# Fitting a nanobody to a helix and a strand of a pilus biosynthesis protein

This site asks a binder to satisfy two kinds of chemistry at once. A helix mixes small and nonpolar side chains with polar and charged ones, while a nearby strand offers backbone groups for hydrogen bonding. Covering such a surface means excluding water from its greasy parts without leaving its polar groups unpartnered.

The target is a toxin co-regulated pilus biosynthesis protein Q C-terminal domain-containing protein from Oxalobacteraceae, and the binder is a 121-residue nanobody. All structures and effects described here are computed, and none has been confirmed by experiment.

Target sequence: MPPAPVKAAPPPLPTWEILPRDRSVRTALERWTASAGWQLSWELAVDYPVVARTSISGTFETAVEAVAQSLERAEVPVKAVMYRGNRVLRIVAKGSE

Starting nanobody: EVQLVESGGGTVQPGGSLRLSCEVSGTNSRIILMGWDRQAPGKQRELVATIFNSGTIDYADSVKGRFAISRDKDKNTVYLEMNNLKPEDTAVYYCDVLTQPSPLLSLSHSWGQGTQVTVSS

Numbering runs sequentially along each chain and follows no antibody scheme. In the starting model, the binder's CDR1 and CDR2 loops lie against the helix, CDR3 spans helix and strand, and the framework touches a proline-rich target loop. Each trial mutates the best design so far, called the template, and is compared with it.

## Trial 1: S54N + H109V

As a result of S54N + H109V, much of the predicted affinity is lost. In the template, S54 in CDR2 hydrogen-bonds to target Q69, while H109 in CDR3 rests on target I56 and S57 and bonds to the S57 backbone. Valine has no polar side chain for such a bond. However, the variant yields no reliable binding pose, and the two mutations cannot be separated. Both are discarded.

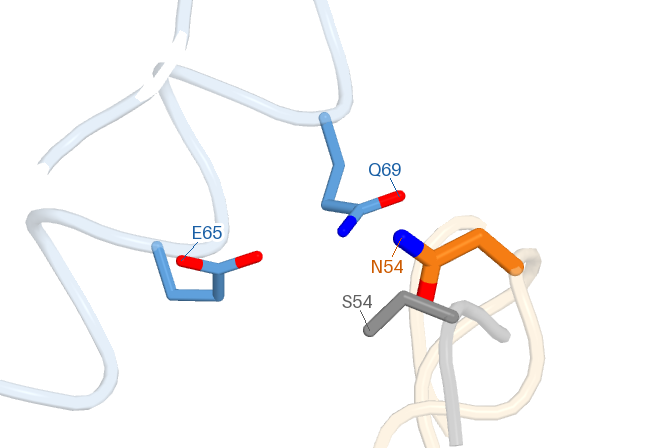
S54N beside target E65 and Q69, with the old side chain in gray, the new one in orange and target residues in blue. The close-ups each come from a single predicted structure, whose polar contacts are dashed; some don't hold up in repeat predictions, and the text doesn't count them.

## Trial 2: S29D + Q100E

Here's what S29D + Q100E does to this binder: it raises predicted affinity. Position 29 in CDR1 has no lasting target contact in either form. In CDR3, Q100 lies against target S70 and bonds to its backbone, and E100 also packs and hydrogen-bonds at S70. Nearby, binder L105 gains contacts with target S70 and L71, while binder L107 leaves S70.

A negative charge plausibly suits the neighborhood of target R73, although neither mutation is tested alone. Both enter the template.

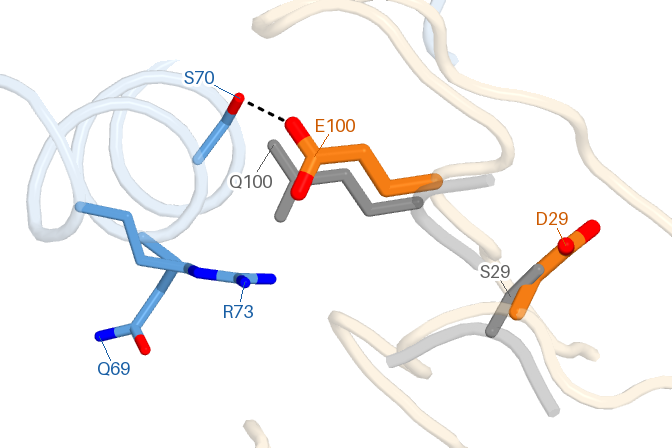
Q100E and S29D, drawn with target Q69, S70 and R73.

## Trial 3: R30S + H109K

Where R30S + H109K is made, modelled affinity drops steeply. R30 in CDR1 bonds to the backbone of target Q69, forms a salt bridge with E72 and lies against the similarly charged R73. Serine is probably too short for these roles, and lysine replaces the H109 ring at the target strand with a flexible, charged chain. With no dependable pose, either could be responsible. The template stands.

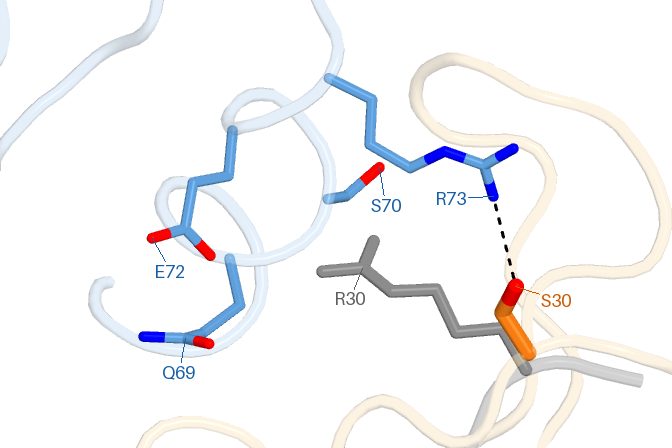
R30S with target Q69, S70, E72 and R73.

## Trial 4: S54L

The predicted verdict on S54L is essentially unchanged binding. Leucine gives up the serine hydroxyl but bonds to target Q69 through its backbone and packs against Q69 and E72. Binder R45 also reaches target P11.

The hydroxyl thus appears dispensable. This hints that H109V caused the loss in trial 1, though asparagine need not behave like leucine. The template keeps S54.

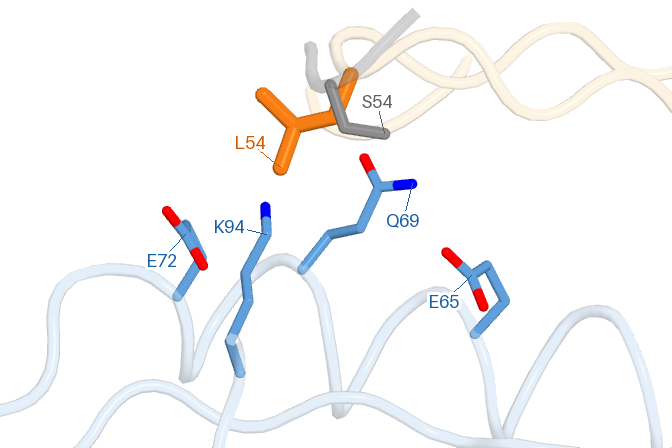
S54L among target E65, Q69, E72 and K94.

## Trial 5: L33F + S102G

As a result of L33F + S102G, predicted affinity is gained. L33 in CDR1 only grazes target T62, whereas the larger phenylalanine packs against it. Position 102 in CDR3 has no persistent contact before or after, and binder L105 stops packing against target S70.

The ring may fill a gap, or glycine may let the loop bend more comfortably. The credit cannot be divided, and both mutations are carried forward.

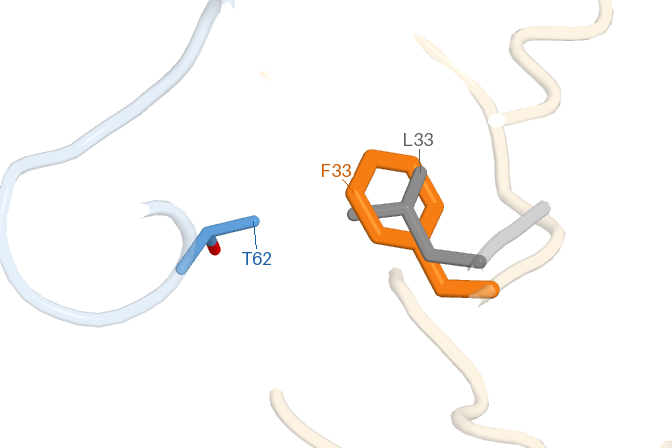
L33F next to target T62.

## Trial 6: F52L + L105N

Here's what F52L + L105N does: it lowers computed affinity. F52 in CDR2 covers target T62, E65, A66 and Q69, of which leucine keeps only E65 and Q69. L105 in CDR3 packs against target V67 and L71 and makes backbone hydrogen bonds to T54 and S70. Asparagine sits against target V51 instead, and the neighboring binder residues L104 and L107 lose contacts too.

Both mutations remove nonpolar surface from the helix, which new contacts elsewhere apparently fail to offset. Neither is kept.

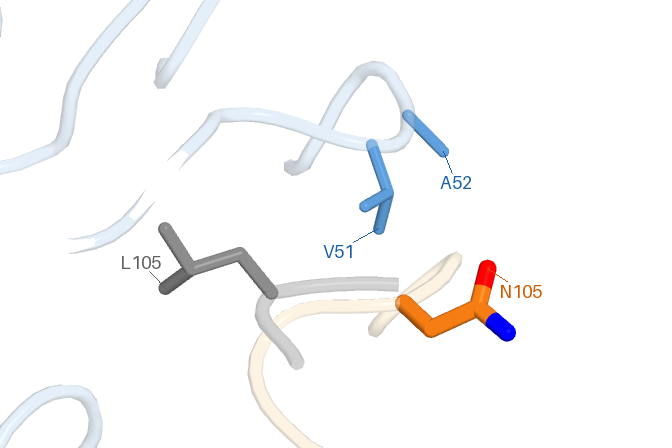
L105N near target V51 and A52, with the old binder laid onto the new pose.

## Trial 7: R30E

Where R30E is made, predicted affinity is largely preserved. Glutamate loses the salt bridge to target E72 and the bond to the Q69 backbone, and merely brushes R73. Arginine's attraction to E72 may be offset by repulsion from R73, leaving little net value. That makes H109K the likelier cause of the loss in trial 3. The template retains R30.

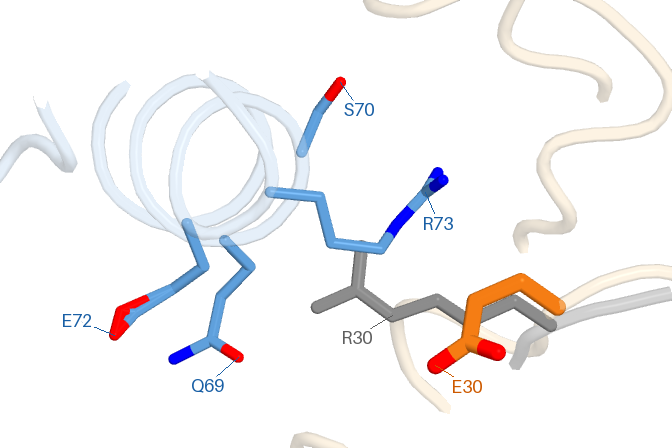
R30E with target Q69, S70, E72 and R73.

## Trial 8: E100H

The verdict on E100H is sharply reduced binding in the model. In the current template, E100 hydrogen-bonds to target S70 and forms a salt bridge with R73. Histidine still touches S70 but makes neither interaction. Binder R30 and L104 also lose hold of target R73, and binder L105 loses its bond to S70.

The carboxylate may hold R73 where other binder residues can pack against it. E100 stays.

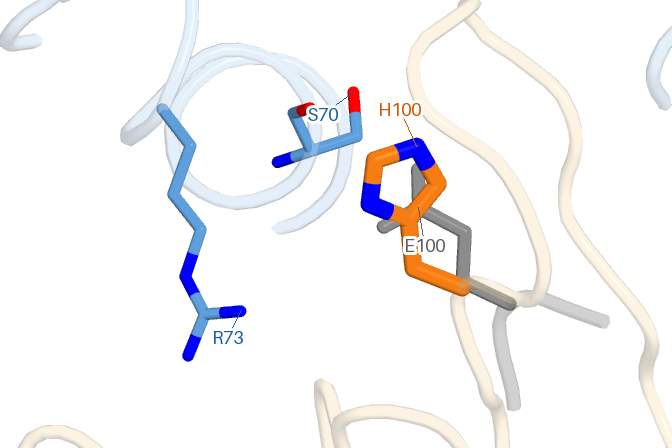
E100H facing target S70 and R73.

## Trial 9: F52L + L104Y

As a result of F52L + L104Y, some predicted affinity is lost. Leucine at 52 now retains only target E65. In CDR3, L104 packs against target R73 and A74, while tyrosine shifts to L71 and A74. Binder D58 gains a hydrogen bond to target T59.

Both designs carrying F52L fare worse, suggesting that leucine covers too little of the helix, but each has a second mutation. The template is unchanged.

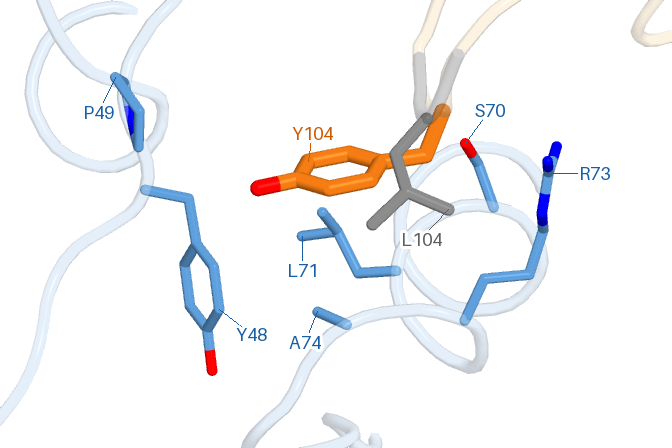
L104Y among target Y48, P49, S70, L71, R73 and A74.

## Trial 10: E100I

Here's what E100I does: it greatly lowers predicted affinity. Isoleucine packs against target S70 but cannot supply the hydrogen bond or salt bridge. Binder R30 and L104 again part from target R73, and binder L105 leaves V67, despite added packing by binder F33 and L107.

A polar ring and a nonpolar branch have now both fallen far short here, which points to the need for glutamate's charge and hydrogen bonding. The mutation is dropped.

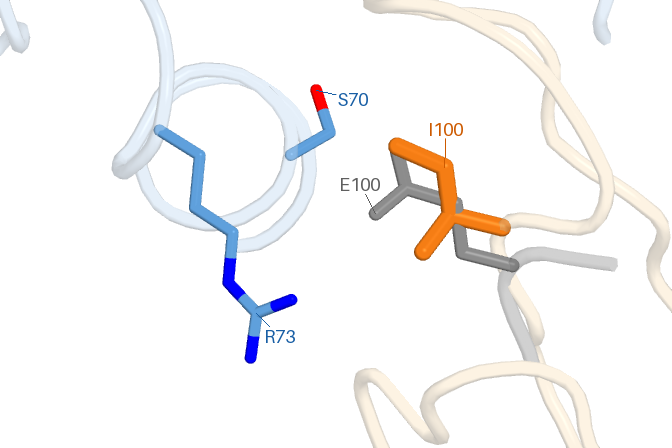
E100I facing target S70 and R73.

## Trial 11: L104G

Where L104G is made, computed affinity falls a long way. Glycine abandons the packing against target R73 and A74 and only skims V51. Next door, binder L105 loses its backbone bond to target S70. The leucine probably both covers the end of the helix and steadies CDR3, and the template keeps it.

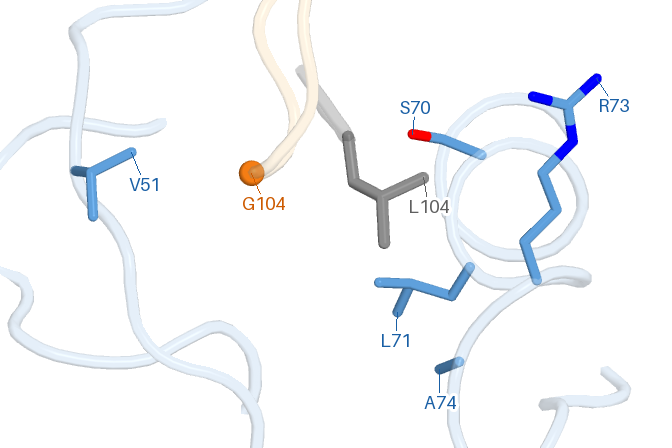
L104G with target V51, S70, L71, R73 and A74.

## Trial 12: F52N + L107T

The predicted verdict on F52N + L107T is greatly reduced binding. Asparagine hydrogen-bonds to target Q69 and packs there, but leaves T62, E65 and A66. In CDR3, threonine keeps the backbone bond that L107 makes to target T54 and adds a further bond, yet loses the packing against I56.

New hydrogen bonds seem poor payment for lost nonpolar contact, perhaps because water already satisfies these polar groups. Each mutation's share is unknown, and neither is adopted.

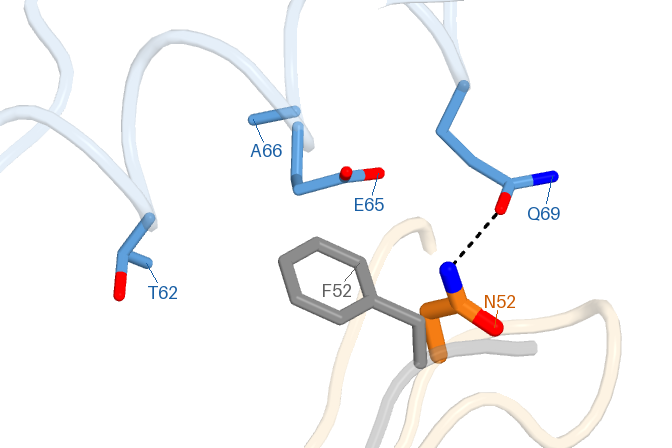
F52N with target T62, E65, A66 and Q69.

## Trial 13: T56A

As a result of T56A, predicted affinity is neither clearly gained nor lost. Binder T56 in CDR2 makes only glancing contact with target E65, and alanine has no stable contact. A side chain at the rim likely has little to lose by shrinking. The template keeps threonine.

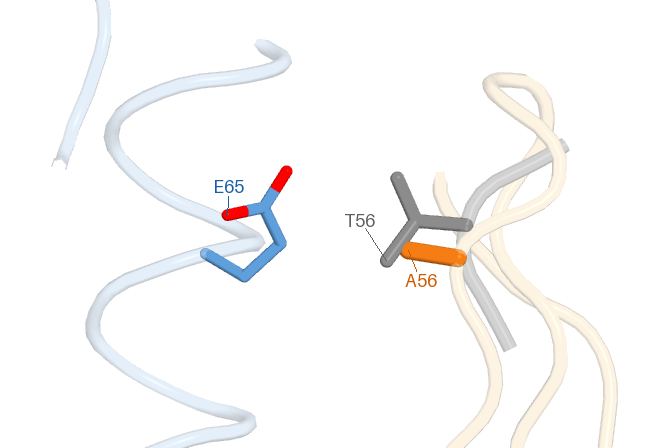
T56A near target E65.

## Trial 14: D58F

Here's what D58F does: it raises modelled affinity. D58 in CDR2 hardly reaches target R84, while phenylalanine packs against E61, T62 and E65 at the start of the helix. The mutation removes a negative charge near two glutamates and offers a ring to their carbon chains, and either effect could help.

Binder F33 loses its contact with target T62, so the benefit evidently does not require it. F58 joins the template.

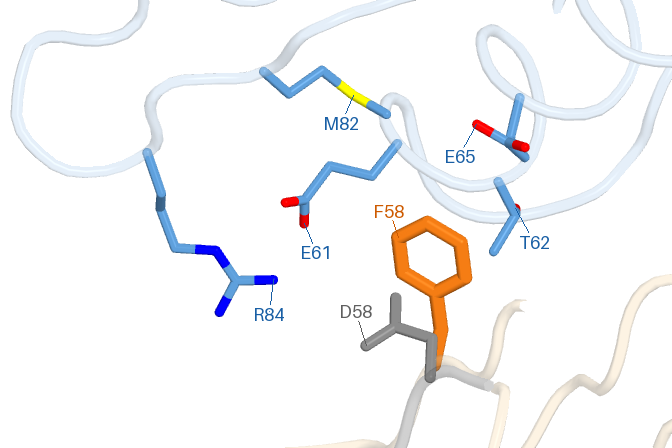
D58F with target E61, T62, E65, M82 and R84.

## Trial 15: L98S

Where L98S is made, predicted affinity slips. L98 in CDR3 only lightly touches target I56 and A66, and serine loses these contacts. The more telling change is indirect: binder H109 loses its packing on target I56 and its bond to the S57 backbone. L98 may therefore support H109 at the strand, and it stays.

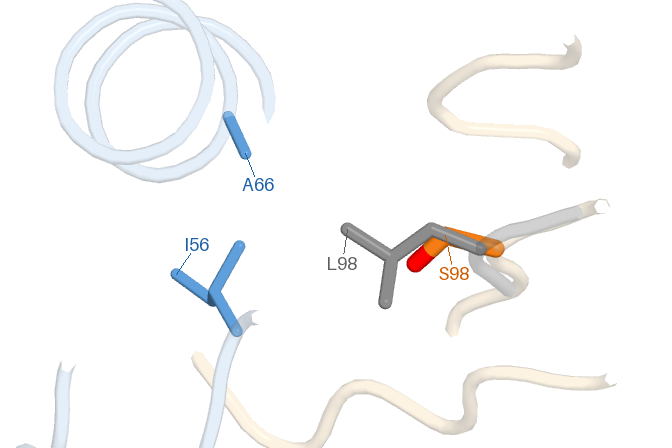
L98S near target I56 and A66.

## Trial 16: R30M + H109Y

The verdict on R30M + H109Y is much weaker predicted binding. Methionine keeps only the packing against target R73. Tyrosine touches target S57 but loses I56 and the backbone bond.

Because R30E is tolerated, H109Y is the likelier cause. Every design replacing H109 has suffered badly, although always with a second mutation present. The template stands.

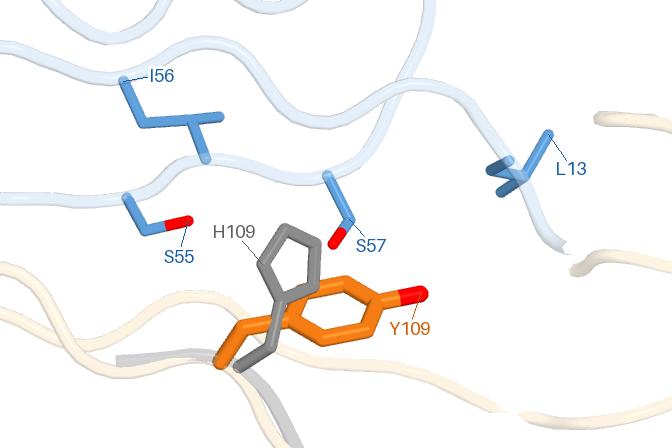
H109Y beside target L13, S55, I56 and S57.

## Trial 17: L98F + L104I

As a result of L98F + L104I, a great deal of computed affinity is lost. F98 packs against target I56, and I104 adds target L71 to the existing contacts with R73 and A74. Binder G102 and L105 gain contacts too. However, binder L107 loses its backbone bond to target T54, and H109 loses both I56 and its bond to S57.

The bulkier ring may crowd CDR3 away from the strand, though isoleucine could also contribute. Both mutations are set aside.

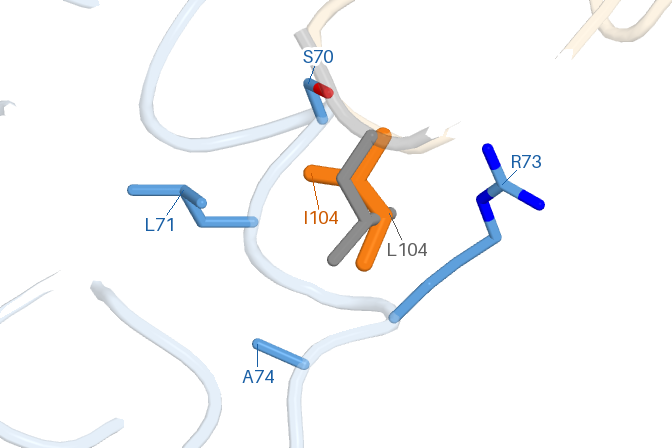
L104I with target S70, L71, R73 and A74.

## Trial 18: F52Y + S106R

Here's what F52Y + S106R does: it leaves predicted affinity about the same. Tyrosine keeps the ring against target E65, A66 and Q69 and hydrogen-bonds to the T62 backbone. In CDR3, S106 just brushes target T54, and arginine is similarly loose against A52 and T54. Extra packing by binder F33, L47 and L105 brings no clear gain. Retaining an aromatic ring at 52 plausibly preserves the fit, and the template is unchanged.

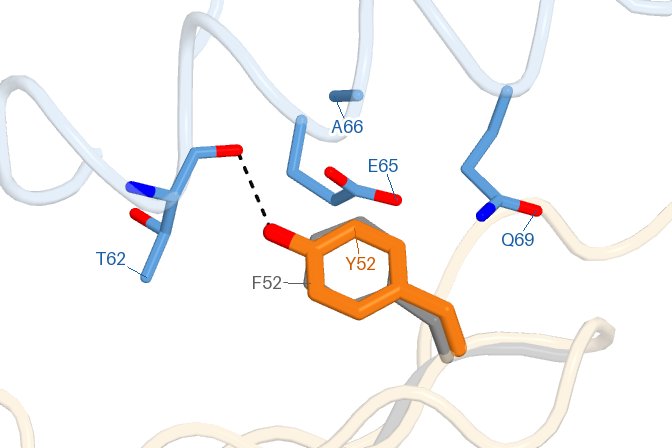
F52Y with target T62, E65, A66 and Q69.

## The final design

The best design comes from trial 14 and carries S29D + L33F + D58F + Q100E + S102G. It is predicted to bind far better than the starting nanobody, with a confidently modelled interface.

Final sequence: EVQLVESGGGTVQPGGSLRLSCEVSGTNDRIIFMGWDRQAPGKQRELVATIFNSGTIFYADSVKGRFAISRDKDKNTVYLEMNNLKPEDTAVYYCDVLTEPGPLLSLSHSWGQGTQVTVSS

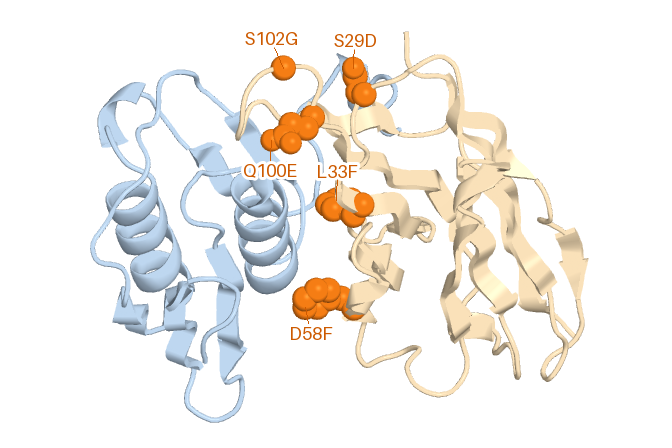
The final complex, with the target in pale blue, the binder in pale orange and side chains that differ from the start as orange spheres.

## What this target wants from a binder

Along the helix, the predictions favor aromatic rings at binder positions 52 and 58, covering the face from target E61 to Q69. They favor glutamate at 100, paired with target S70 and R73, and leucine at 104, against R73 and A74. Leucine at 105 also appears to suit target V67 and L71.

At the strand, they favor keeping the backbone bonds from binder 105 and 107 to target T54, leucine at 107 against I56, and histidine at 109 bonded to the S57 backbone, with leucine at 98 as its likely support. The evidence for 52, 105, 107 and 109 comes only from paired mutations.

Binder positions 30, 54 and 56 tolerate the single substitutions tried. The predictions argue against removing the charge at 100, stripping the side chain from 104, trading nonpolar coverage for small polar groups, or adding helix contacts at the expense of the hydrogen bonds to the strand.